# Edits to an antibody Fv against Excisionase

A serine in a proline-serine-serine stretch of loop was the most distinctive residue of this site on Excisionase, from Enterobacterales, because both chains of the starting antibody Fv met on it. All structures and binding outcomes described here were computed predictions, and none was measured.

Target sequence: MNDGILFTSDILARYKISRSTLYFWSTPARMPSSFTCPFPKPTIPGNPKRWRESEIASWEDQVNASKADNQ

Starting design: VH: EVQLVQSGAEVKKPGASVKVSCKASGYTFTHYIIHWVRQAPGQGLEWIGGINPNIDVAKYRQKFQGRVTMTADTSTSTVYMELSSLRSEDTAVYYCARLYGARPSVLPFGGLYVWGQGTLVTVSS VL: DVQVTQSPSSLSASVGDRVTITCRSSQSVLGGNGVNYLSWYLHKPGKAPQLLIYEGSNRLSGVPDRFSGSGSGTDFTLTISSLQPEDFATYYCMQEYGGLLTFGQGTKVEIK

The predicted pose of the binder on its target:
Amino acid sequence: MNDGILFTSDILARYKISRSTLYFWSTPARMPSSFTCPFPKPTIPGNPKRWRESEIASWEDQVNASKADNQ
Amino acid sequence: EVQLVQSGAEVKKPGASVKVSCKASGYTFTHYIIHWVRQAPGQGLEWIGGINPNIDVAKYRQKFQGRVTMTADTSTSTVYMELSSLRSEDTAVYYCARLYGARPSVLPFGGLYVWGQGTLVTVSS
Amino acid sequence: DVQVTQSPSSLSASVGDRVTITCRSSQSVLGGNGVNYLSWYLHKPGKAPQLLIYEGSNRLSGVPDRFSGSGSGTDFTLTISSLQPEDFATYYCMQEYGGLLTFGQGTKVEIK
């Protein structure tokens, strides 16, 4: 099984965002009001910052969960 | 039917506190932040803050920081806004509101679509 | 603090007139994903505000097509192509930046 590893630059490129936007996304007090949870902290501790692809996919599922709700 | 139903009108003296409730129904409570917005007589709409019931984190406009507390009770699908040290300038109609959620992308901004009926808070000596 | 300024503060118009209201934010509300974090509301006394436009230009289902939103980043416009009797109200823009929401001061549209 290959659960890809993403660095900060991969995150910025994937979502076409700046580092400051990623900081906002990752910070509960600053994240968009549409986010039910913050962008995950790096799933692999240390430097460089690293995320597992599965953790990012899980986060995407959570922040899009309202899509099925009654309006 | 999606609804936000607020508690009834309040009359308070300066220096007191008020706690307004907003009960949500018709959707998954933890999928949305509940925002609080007020309008004082003759004034515009003013955002006070919002509470994320999924992670139990609130955020407030700076001018209210220290006087406002927002909480959520997931067992009753109810949020509360408590405003302390009331002044006459706090006389207003207070609304809770929820974003529009029918969107296809990770970063939508739906605007405040579902509104409570409003709660008049009157602060007078 | 983000400042949001609407122009004009008020206007008088007749049924059938084209009305244009502008909203300027001191911070760009264009997200990296190309979404503008700006919405427009109609507000009448005694009623809750009503969402008209979200993401700068998306009309909410059920909102008449005479309402349109345009602009991006810091400068936004709400246009009512032919004003109707039910459109006399106060209009607000609202933006989000850094998780904080800010309304404009409002534009009162009155019957001439």
């Amino acid at each position: 099984m290959n659960d890809g590893i993403l660095f900060t630059s991969d995150i910025l490129a994937r979502y076409k965002i700046s580092r400051s936007t990623l900081y906002f996304w990752s910070t509960p007090a600053r994240m968009p009001s549409s986010f039910t949870c913050p962008f995950p902290k790096p799933t692999i501790p240390g430097n460089p910052k690293r995320w597992r692809e599965s953790e990012i996919a899980s986060w995407e599922d959570q922040v899009n969960a309202s899509k099925a709700d009654n309006q | 039917e999606v609804q936000l139903v607020q508690s009834g009108a309040e009359v308070k003296k300066p220096g007191a506190s008020v706690k307004v409730s907003c009960k949500a129904s018709g959707y998954t409570f933890t999928h949305y932040i509940i925002h609080w917005v007020r309008q004082a007589p003759g004034q515009g709409l003013e955002w006070i803050g919002g509470i994320n019931p999924n992670i139990d984190v609130a955020k407030y406009r700076q001018k209210f920081q220290g006087r406002v507390t927002m909480t959520a009770d997931t067992s009753t699908s109810t949020v509360y806004m408590e405003l302390s040290s009331l002044r006459s300038e706090d006389t207003a109609v207070y609304y809770c509101a929820r974003l529009y959620g029918a969107r296809p992308s990770v970063l939508p901004f739906g605007g405040l679509y579902v509104w409570g009926q409003g709660t008049l808070v009157t602060v007078s000596s | 603090d983000v400042q949001v300024t609407q122009s004009p503060s008020s206007l008088s118009a007749s049924v059938g007139d084209r009305v244009t209201i502008t909203c300027r934010s001191s911070q760009s509300v264009l997200g990296g994903n190309g979404v503008n974090y700006l919405s427009w509301y109609l507000h009448k006394p005694g009623k809750a505000p009503q969402l008209l436009i979200y993401e700068g230009s998306n009309r909410l289902s059920g909102v008449p097509d005479r309402f349109s939103g345009s602009g991006s980043g810091t400068d936004f416009t709400l246009t009512i192509s032919s004003l109707q009797p039910e459109d006399f109200a106060t209009y607000y823009c609202m933006q989000e930046y850094g998780g904080l929401l800010t309304f404009g001061q409002g534009t009162k549209v009155e019957i001439k």

Numbering runs sequentially along each chain rather than by an antibody scheme. The serine, target Ser33, was hydrogen-bonded by light-chain Glu96 and flanked by heavy-chain Ile33 and Leu99. CDR-L3 also met target Phe24 and Arg30, while CDR-H2 held the backbone of target Met31 and Thr36. CDR-H1 and CDR-H3 covered the target's polar C-terminal stretch, ending at Gln71, and CDR-H3 also reached target Trp25, Phe35 and Trp59.

Each step was made on the current lead, meaning the best design up to that point.

## Step 1: heavy-chain P104Q and light-chain E96Y

Once heavy-chain P104Q and light-chain E96Y were made, the binder was predicted to grip the target far more loosely than the current lead, and both were dropped. Light-chain Glu96 had rested against target Pro32 and Ser33, hydrogen-bonding to the serine's backbone and side chain. Heavy-chain Pro104, in CDR-H3, had only grazed target Lys67. The variant could not be placed reliably. Replacing a well-connected carboxylate with a bulky ring seemed the likelier cause, though the edits were not separated.

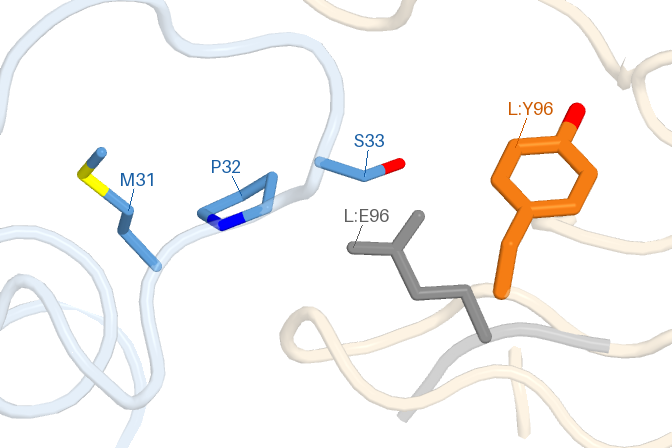
Light-chain E96Y laid onto the earlier pose, with the old side chain in gray, the new one in orange, and target Met31, Pro32 and Ser33 in blue. These views use one predicted model apiece and draw its polar contacts as dashes; some don't hold up in repeat predictions, and the text doesn't count them.

## Step 2: heavy-chain H35A and N52W

With heavy-chain H35A and N52W, the complex was expected to be much less stable, so neither was kept. Heavy-chain His35, in CDR-H1, had made marginal contact with target Ser33. Heavy-chain Asn52, in CDR-H2, had lain against target Thr36 and hydrogen-bonded to its backbone. No dependable pose emerged. Tryptophan may have crowded the target loop, or alanine may have left a cavity beneath it.

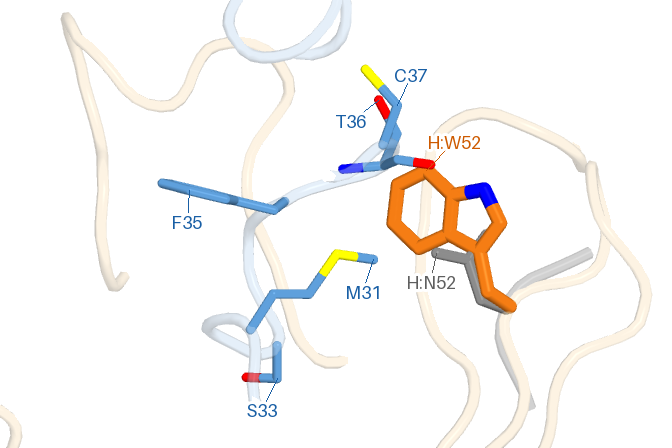
Heavy-chain N52W laid onto the earlier pose, beside target Ser33, Phe35, Thr36 and Cys37.

## Step 3: light-chain Y97D and G98A

When light-chain Y97D and G98A were introduced, the modelled complex was weaker, and the current lead stood. In CDR-L3, Tyr97 had leaned on target Phe24, and the Gly98 backbone had hydrogen-bonded to target Arg30. The new contacts were uncertain. Aspartate is a poor partner for an aromatic face, which offered one explanation, but neither edit was tested alone.

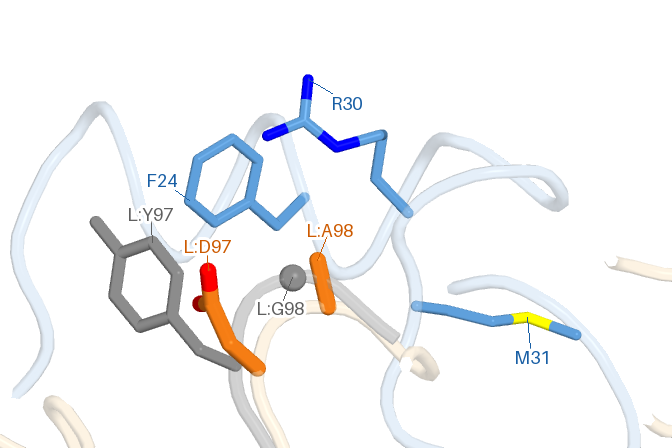
Light-chain Y97D and G98A with target Phe24, Arg30 and Met31.

## Step 4: heavy-chain S105R and light-chain G99E

Upon heavy-chain S105R and light-chain G99E, the complex was predicted to form far less readily, and the pair was discarded. Light-chain Gly99 had shared a backbone-to-backbone hydrogen bond with target Arg30, whereas heavy-chain Ser105 had scarcely reached target Asn64. The variant had no trustworthy pose. So close an approach of two backbones may have left no room for glutamate, although the new arginine could also have contributed.

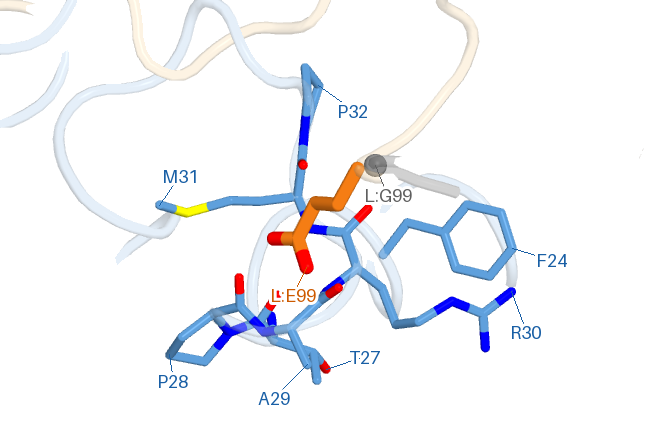
Light-chain G99E laid onto the earlier pose, near target Phe24, Ala29, Arg30 and Met31.

## Step 5: light-chain G99I

Light-chain G99I alone made the Fv a much looser predicted binder than the current lead and was not kept. No reliable pose showed whether the backbone bond to target Arg30 survived. The result suggested that this part of CDR-L3 depended on glycine's small size or its unusual backbone freedom, both of which a branched side chain removes.

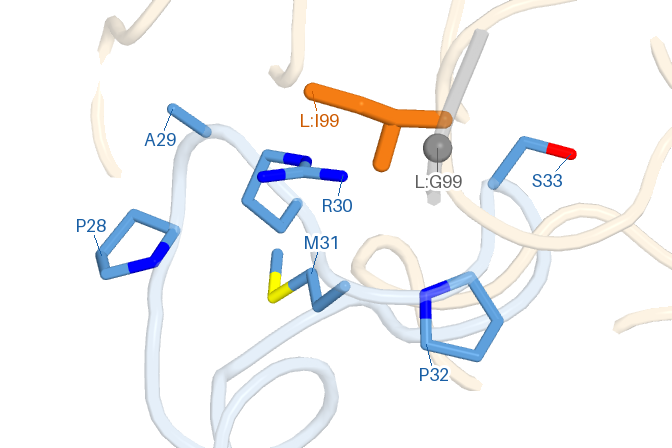
Light-chain G99I laid onto the earlier pose, beside the target loop from Pro28 to Ser33.

## Step 6: heavy-chain G101R and S105D

When heavy-chain G101R and S105D were put into CDR-H3, predicted affinity rose, and the variant became the current lead. Heavy-chain Gly101 had offered only a backbone hydrogen bond to target Gln71. Arginine kept it, added hydrogen bonds to target Asn64 and Ser66, and lay along target Ser66 and Lys67. Heavy-chain Asp105, like the serine before it, hardly touched target Asn64. Elsewhere, heavy-chain Pro104 settled against target Lys67, and heavy-chain Tyr32 lost its bond to target Gln71.

A long side chain with several hydrogen-bond donors plausibly suited this polar end of the target helix. The contacts pointed toward arginine, but the gain could only be assigned to the pair.

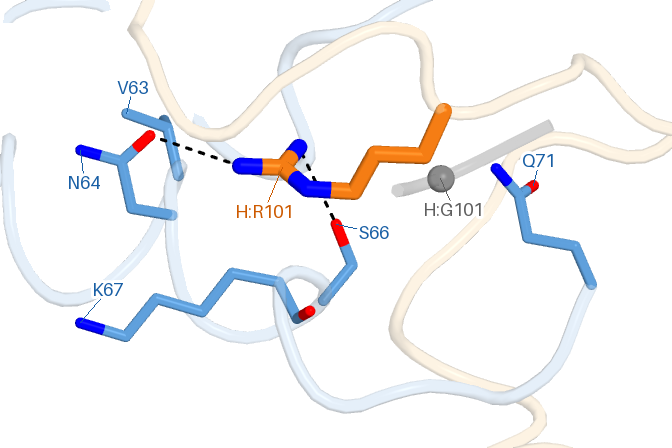
Heavy-chain G101R with target Val63, Asn64, Ser66, Lys67 and Gln71.

## Step 7: heavy-chain L99T

Once heavy-chain L99T was made, the binder was expected to hold the target more loosely, so leucine stayed. In CDR-H3, Leu99 had pressed against target Ser33 and Ser34, while threonine made no lasting contact. Heavy-chain Ile33 gained contact with target Thr36, but heavy-chain Val2 lost target Asn70 and Gln71. Threonine was probably too short and polar to fill the space beside the serines.

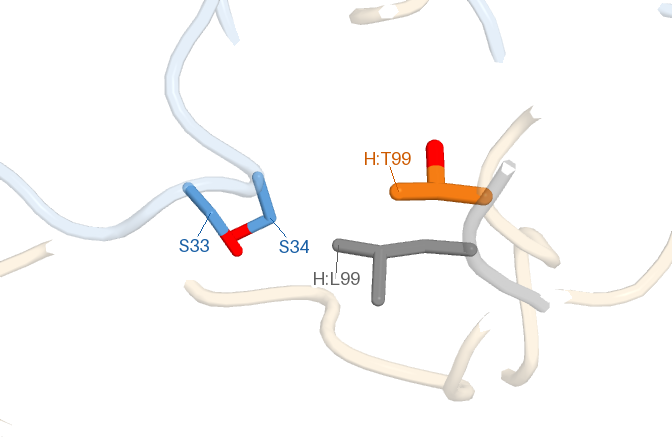
Heavy-chain L99T with target Ser33 and Ser34.

## Step 8: heavy-chain L107R and Y113L

With heavy-chain L107R and Y113L in CDR-H3, the computed complex was less stable, and both were set aside. Heavy-chain Leu107 had sat against target Trp25, but arginine found no consistent partner. Heavy-chain Leu113 touched target Gln71 as tyrosine had. Hydrogen bonds gained elsewhere, to target Asn70 and Val63, did not compensate. Lost hydrophobic packing on the tryptophan was the simplest reading, though the smaller side chain at heavy-chain position 113 may have mattered too.

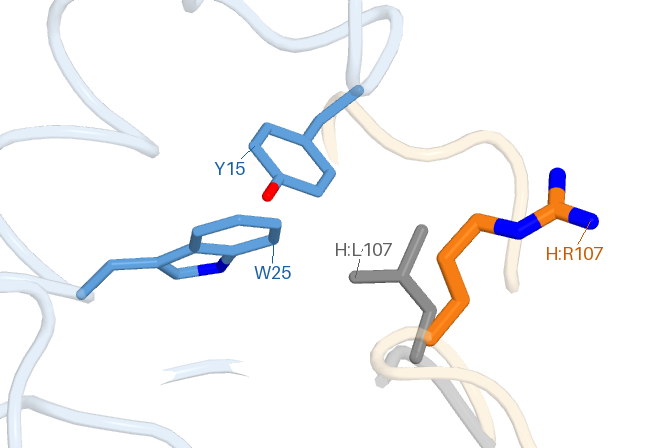
Heavy-chain L107R with target Tyr15 and Trp25.

## Step 9: heavy-chain L99D

When heavy-chain L99D was introduced, the predicted complex was far weaker, and the edit was rejected. Leucine had covered target Ser33 and Ser34, and the aspartate variant could not be positioned with confidence. Together with L99T, this suggested a need for nonpolar bulk despite the polar neighbours, with a buried charge perhaps adding to the cost.

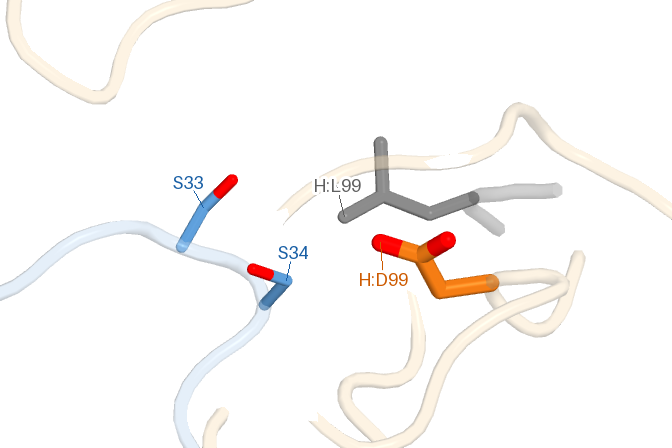
Heavy-chain L99D with target Ser33 and Ser34.

## Step 10: light-chain G99I

Upon light-chain G99I, now alongside heavy-chain G101R and S105D, the complex was again predicted to form far less readily. Glycine, with its backbone bond to target Arg30, was retained. The variant once more lacked a credible pose, so the CDR-H3 edits had apparently done nothing to relax this constraint.

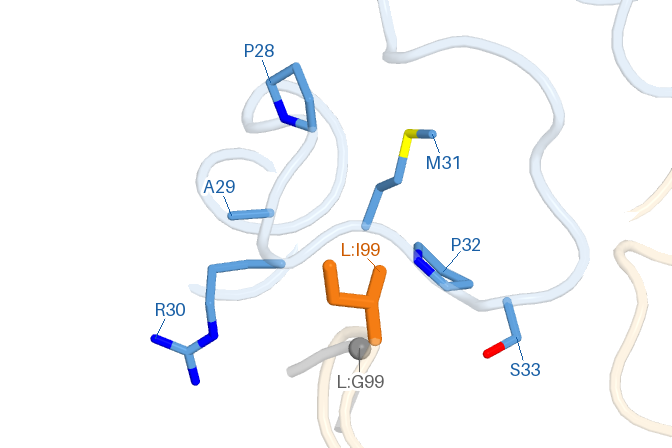
Light-chain G99I laid onto the earlier pose, with target residues Pro28 through Ser33.

## Step 11: heavy-chain T28R

Heavy-chain T28R gave a looser predicted binder than the current lead and was not carried forward. In CDR-H1, Thr28 had hydrogen-bonded to target Asp69, whereas arginine merely rested against it despite the opposite charge. Heavy-chain Arg101 gained a bond to the target Val63 backbone but lost contact with target Lys67, and light-chain Gly98 lost its bond to target Arg30. A short, well-placed hydroxyl seemed to serve better than a flexible positive charge.

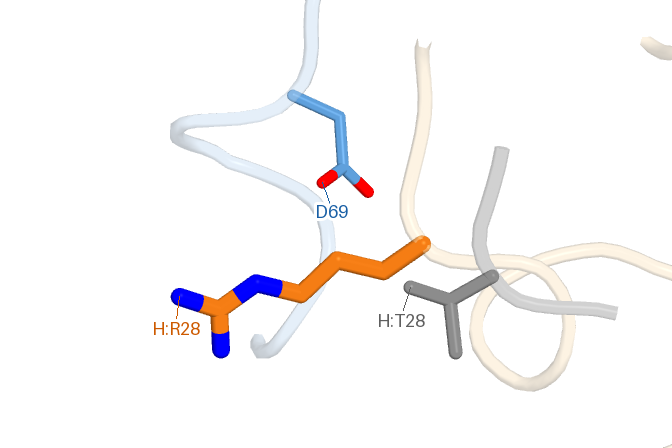
Heavy-chain T28R with target Asp69.

## Step 12: heavy-chain K59W and light-chain E96L

When heavy-chain K59W and light-chain E96L went into the binder, computed affinity fell sharply, and neither was kept. Heavy-chain Lys59, in CDR-H2, had hydrogen-bonded to the target Met31 backbone, and light-chain Glu96 to target Ser33. The variant's placement was unresolved. Both edits put hydrophobic groups where charged ones had bonded to the loop, so either could have been responsible.

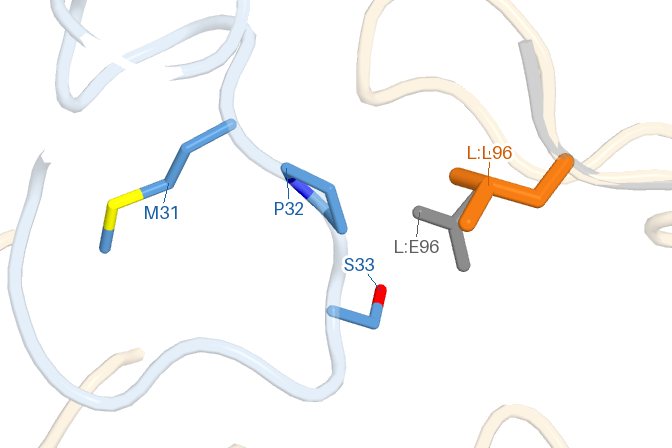
Light-chain E96L laid onto the earlier pose, with target Met31, Pro32 and Ser33.

## Step 13: heavy-chain I55Y and K59R

Once heavy-chain I55Y and K59R were made in CDR-H2, the modelled grip loosened, leaving the current lead unchanged. Heavy-chain Ile55 had only brushed the target loop, and tyrosine lay against target Cys37 and Pro38. Arginine preserved lysine's bond to the target Met31 backbone and added contact with target Ala29. However, heavy-chain Asn54 lost its packing against target Thr36, as did light-chain Tyr97 against target Phe24. These mixed changes did not clearly explain the decline.

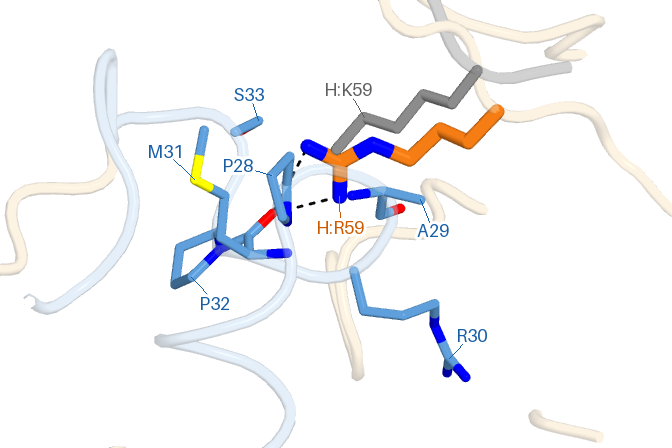
Heavy-chain K59R with the target loop from Pro28 to Ser33.

## Step 14: light-chain E96M

With light-chain E96M alone, the complex was expected to be much less stable, so glutamate remained. No convincing pose was found. Methionine has similar reach but cannot reproduce the carboxylate's hydrogen bonds to target Ser33. Loss of those bonds was therefore a likely cause, consistent with the earlier tyrosine and leucine variants.

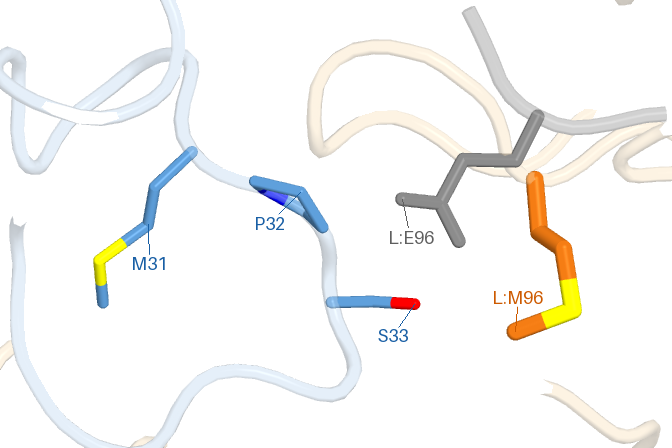
Light-chain E96M with target Met31, Pro32 and Ser33.

## Step 15: light-chain G98F

When light-chain G98F was introduced, the predicted complex was tighter, and this design became the current lead. Phenylalanine kept glycine's backbone bond to target Arg30 and set its ring against target Thr21 and Phe24, while light-chain Tyr97 lost contact with that phenylalanine. Heavy-chain Ile55 and Val57 gained packing against target Pro28. Heavy-chain Lys59 moved its hydrogen bond from target Met31 to Ser33, and heavy-chain Arg101 lost contact with target Lys67.

The ring probably helped by covering a largely nonpolar patch of helix. Since this position had room for a side chain, Y97D also became the stronger suspect in step 3.

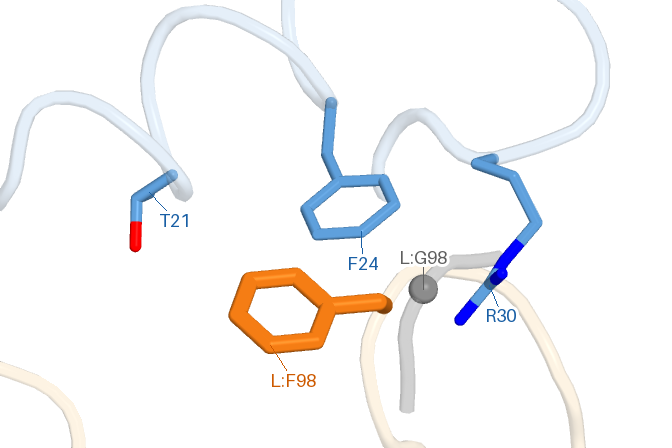
Light-chain G98F with target Thr21, Phe24 and Arg30.

## Step 16: light-chain G99P

Upon light-chain G99P, the complex was computed to form far less readily, and the edit was dropped. The variant had no reliable binding geometry. Proline restricts the backbone and removes its amide hydrogen, either of which might have disturbed glycine's bond to target Arg30. As with glutamate and isoleucine, the result fitted a need for a small, flexible residue.

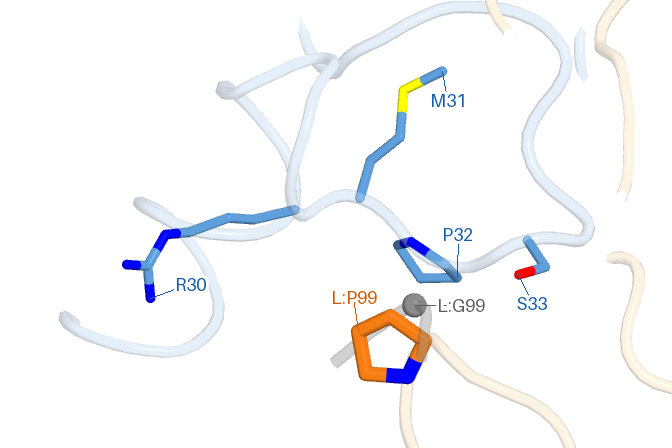
Light-chain G99P with target Arg30, Met31, Pro32 and Ser33.

## Step 17: heavy-chain V57Y and Y100F

Heavy-chain V57Y and Y100F left the binder about as tight as the current lead in the prediction, and they were not adopted. In CDR-H2, tyrosine kept valine's contact with target Pro28 and extended to target Ala29. In CDR-H3, phenylalanine met target Gln71 as tyrosine had. Heavy-chain Lys59 returned from target Ser33 to the Met31 backbone, heavy-chain His35 lost a bond to target Ser33, and heavy-chain Arg101 gained packing against target Asn64 and Lys67. The gains and losses may have cancelled.

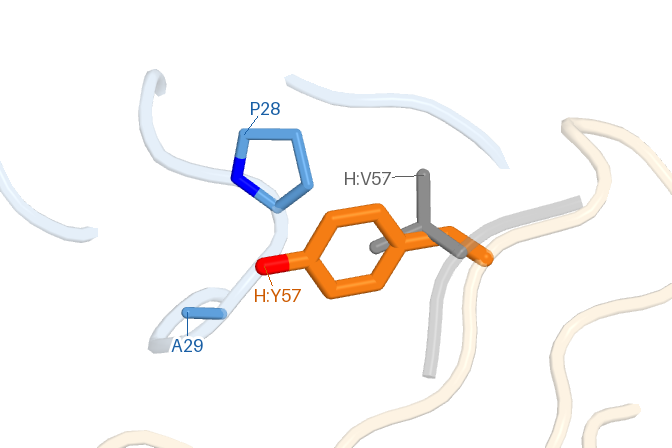
Heavy-chain V57Y with target Pro28 and Ala29.

## Heavy-chain G101R and S105D with light-chain G98F

The best design overall carried heavy-chain G101R and S105D and light-chain G98F. It was predicted to bind far better than the starting design, with moderate confidence in the modelled interface.

Final design: VH: EVQLVQSGAEVKKPGASVKVSCKASGYTFTHYIIHWVRQAPGQGLEWIGGINPNIDVAKYRQKFQGRVTMTADTSTSTVYMELSSLRSEDTAVYYCARLYRARPDVLPFGGLYVWGQGTLVTVSS VL: DVQVTQSPSSLSASVGDRVTITCRSSQSVLGGNGVNYLSWYLHKPGKAPQLLIYEGSNRLSGVPDRFSGSGSGTDFTLTISSLQPEDFATYYCMQEYFGLLTFGQGTKVEIK

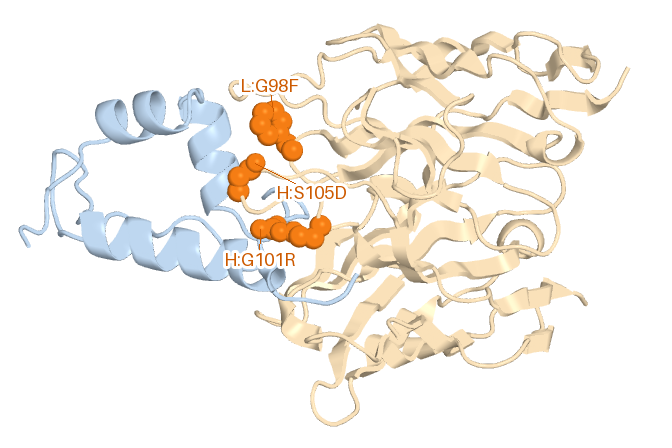
The whole final complex, with the target in pale blue, the binder in pale orange and the side chains changed from the start as orange spheres.

At the target loop around Arg30 and Ser33, the predictions favored keeping the original chemistry: glutamate at light-chain 96 for hydrogen bonds, glycine at light-chain 99 for backbone pairing, and leucine at heavy-chain 99 for nonpolar packing. Every variant that replaced one of these fared worse.

The predicted gains came on either side of that loop, in designs where a new side chain reached the target while an existing backbone bond survived. An aromatic ring was favored at light-chain 98, against target Thr21 and Phe24. So was arginine at heavy-chain 101, facing target Asn64 and Ser66, though it was tested only with aspartate at heavy-chain 105.

The predictions also favored threonine at heavy-chain 28 beside target Asp69 and, less certainly, leucine at heavy-chain 107 against target Trp25. They argued against choosing residues on charge alone or putting polar groups in place of hydrophobic packing, and no variant with larger CDR-H2 side chains improved predicted binding.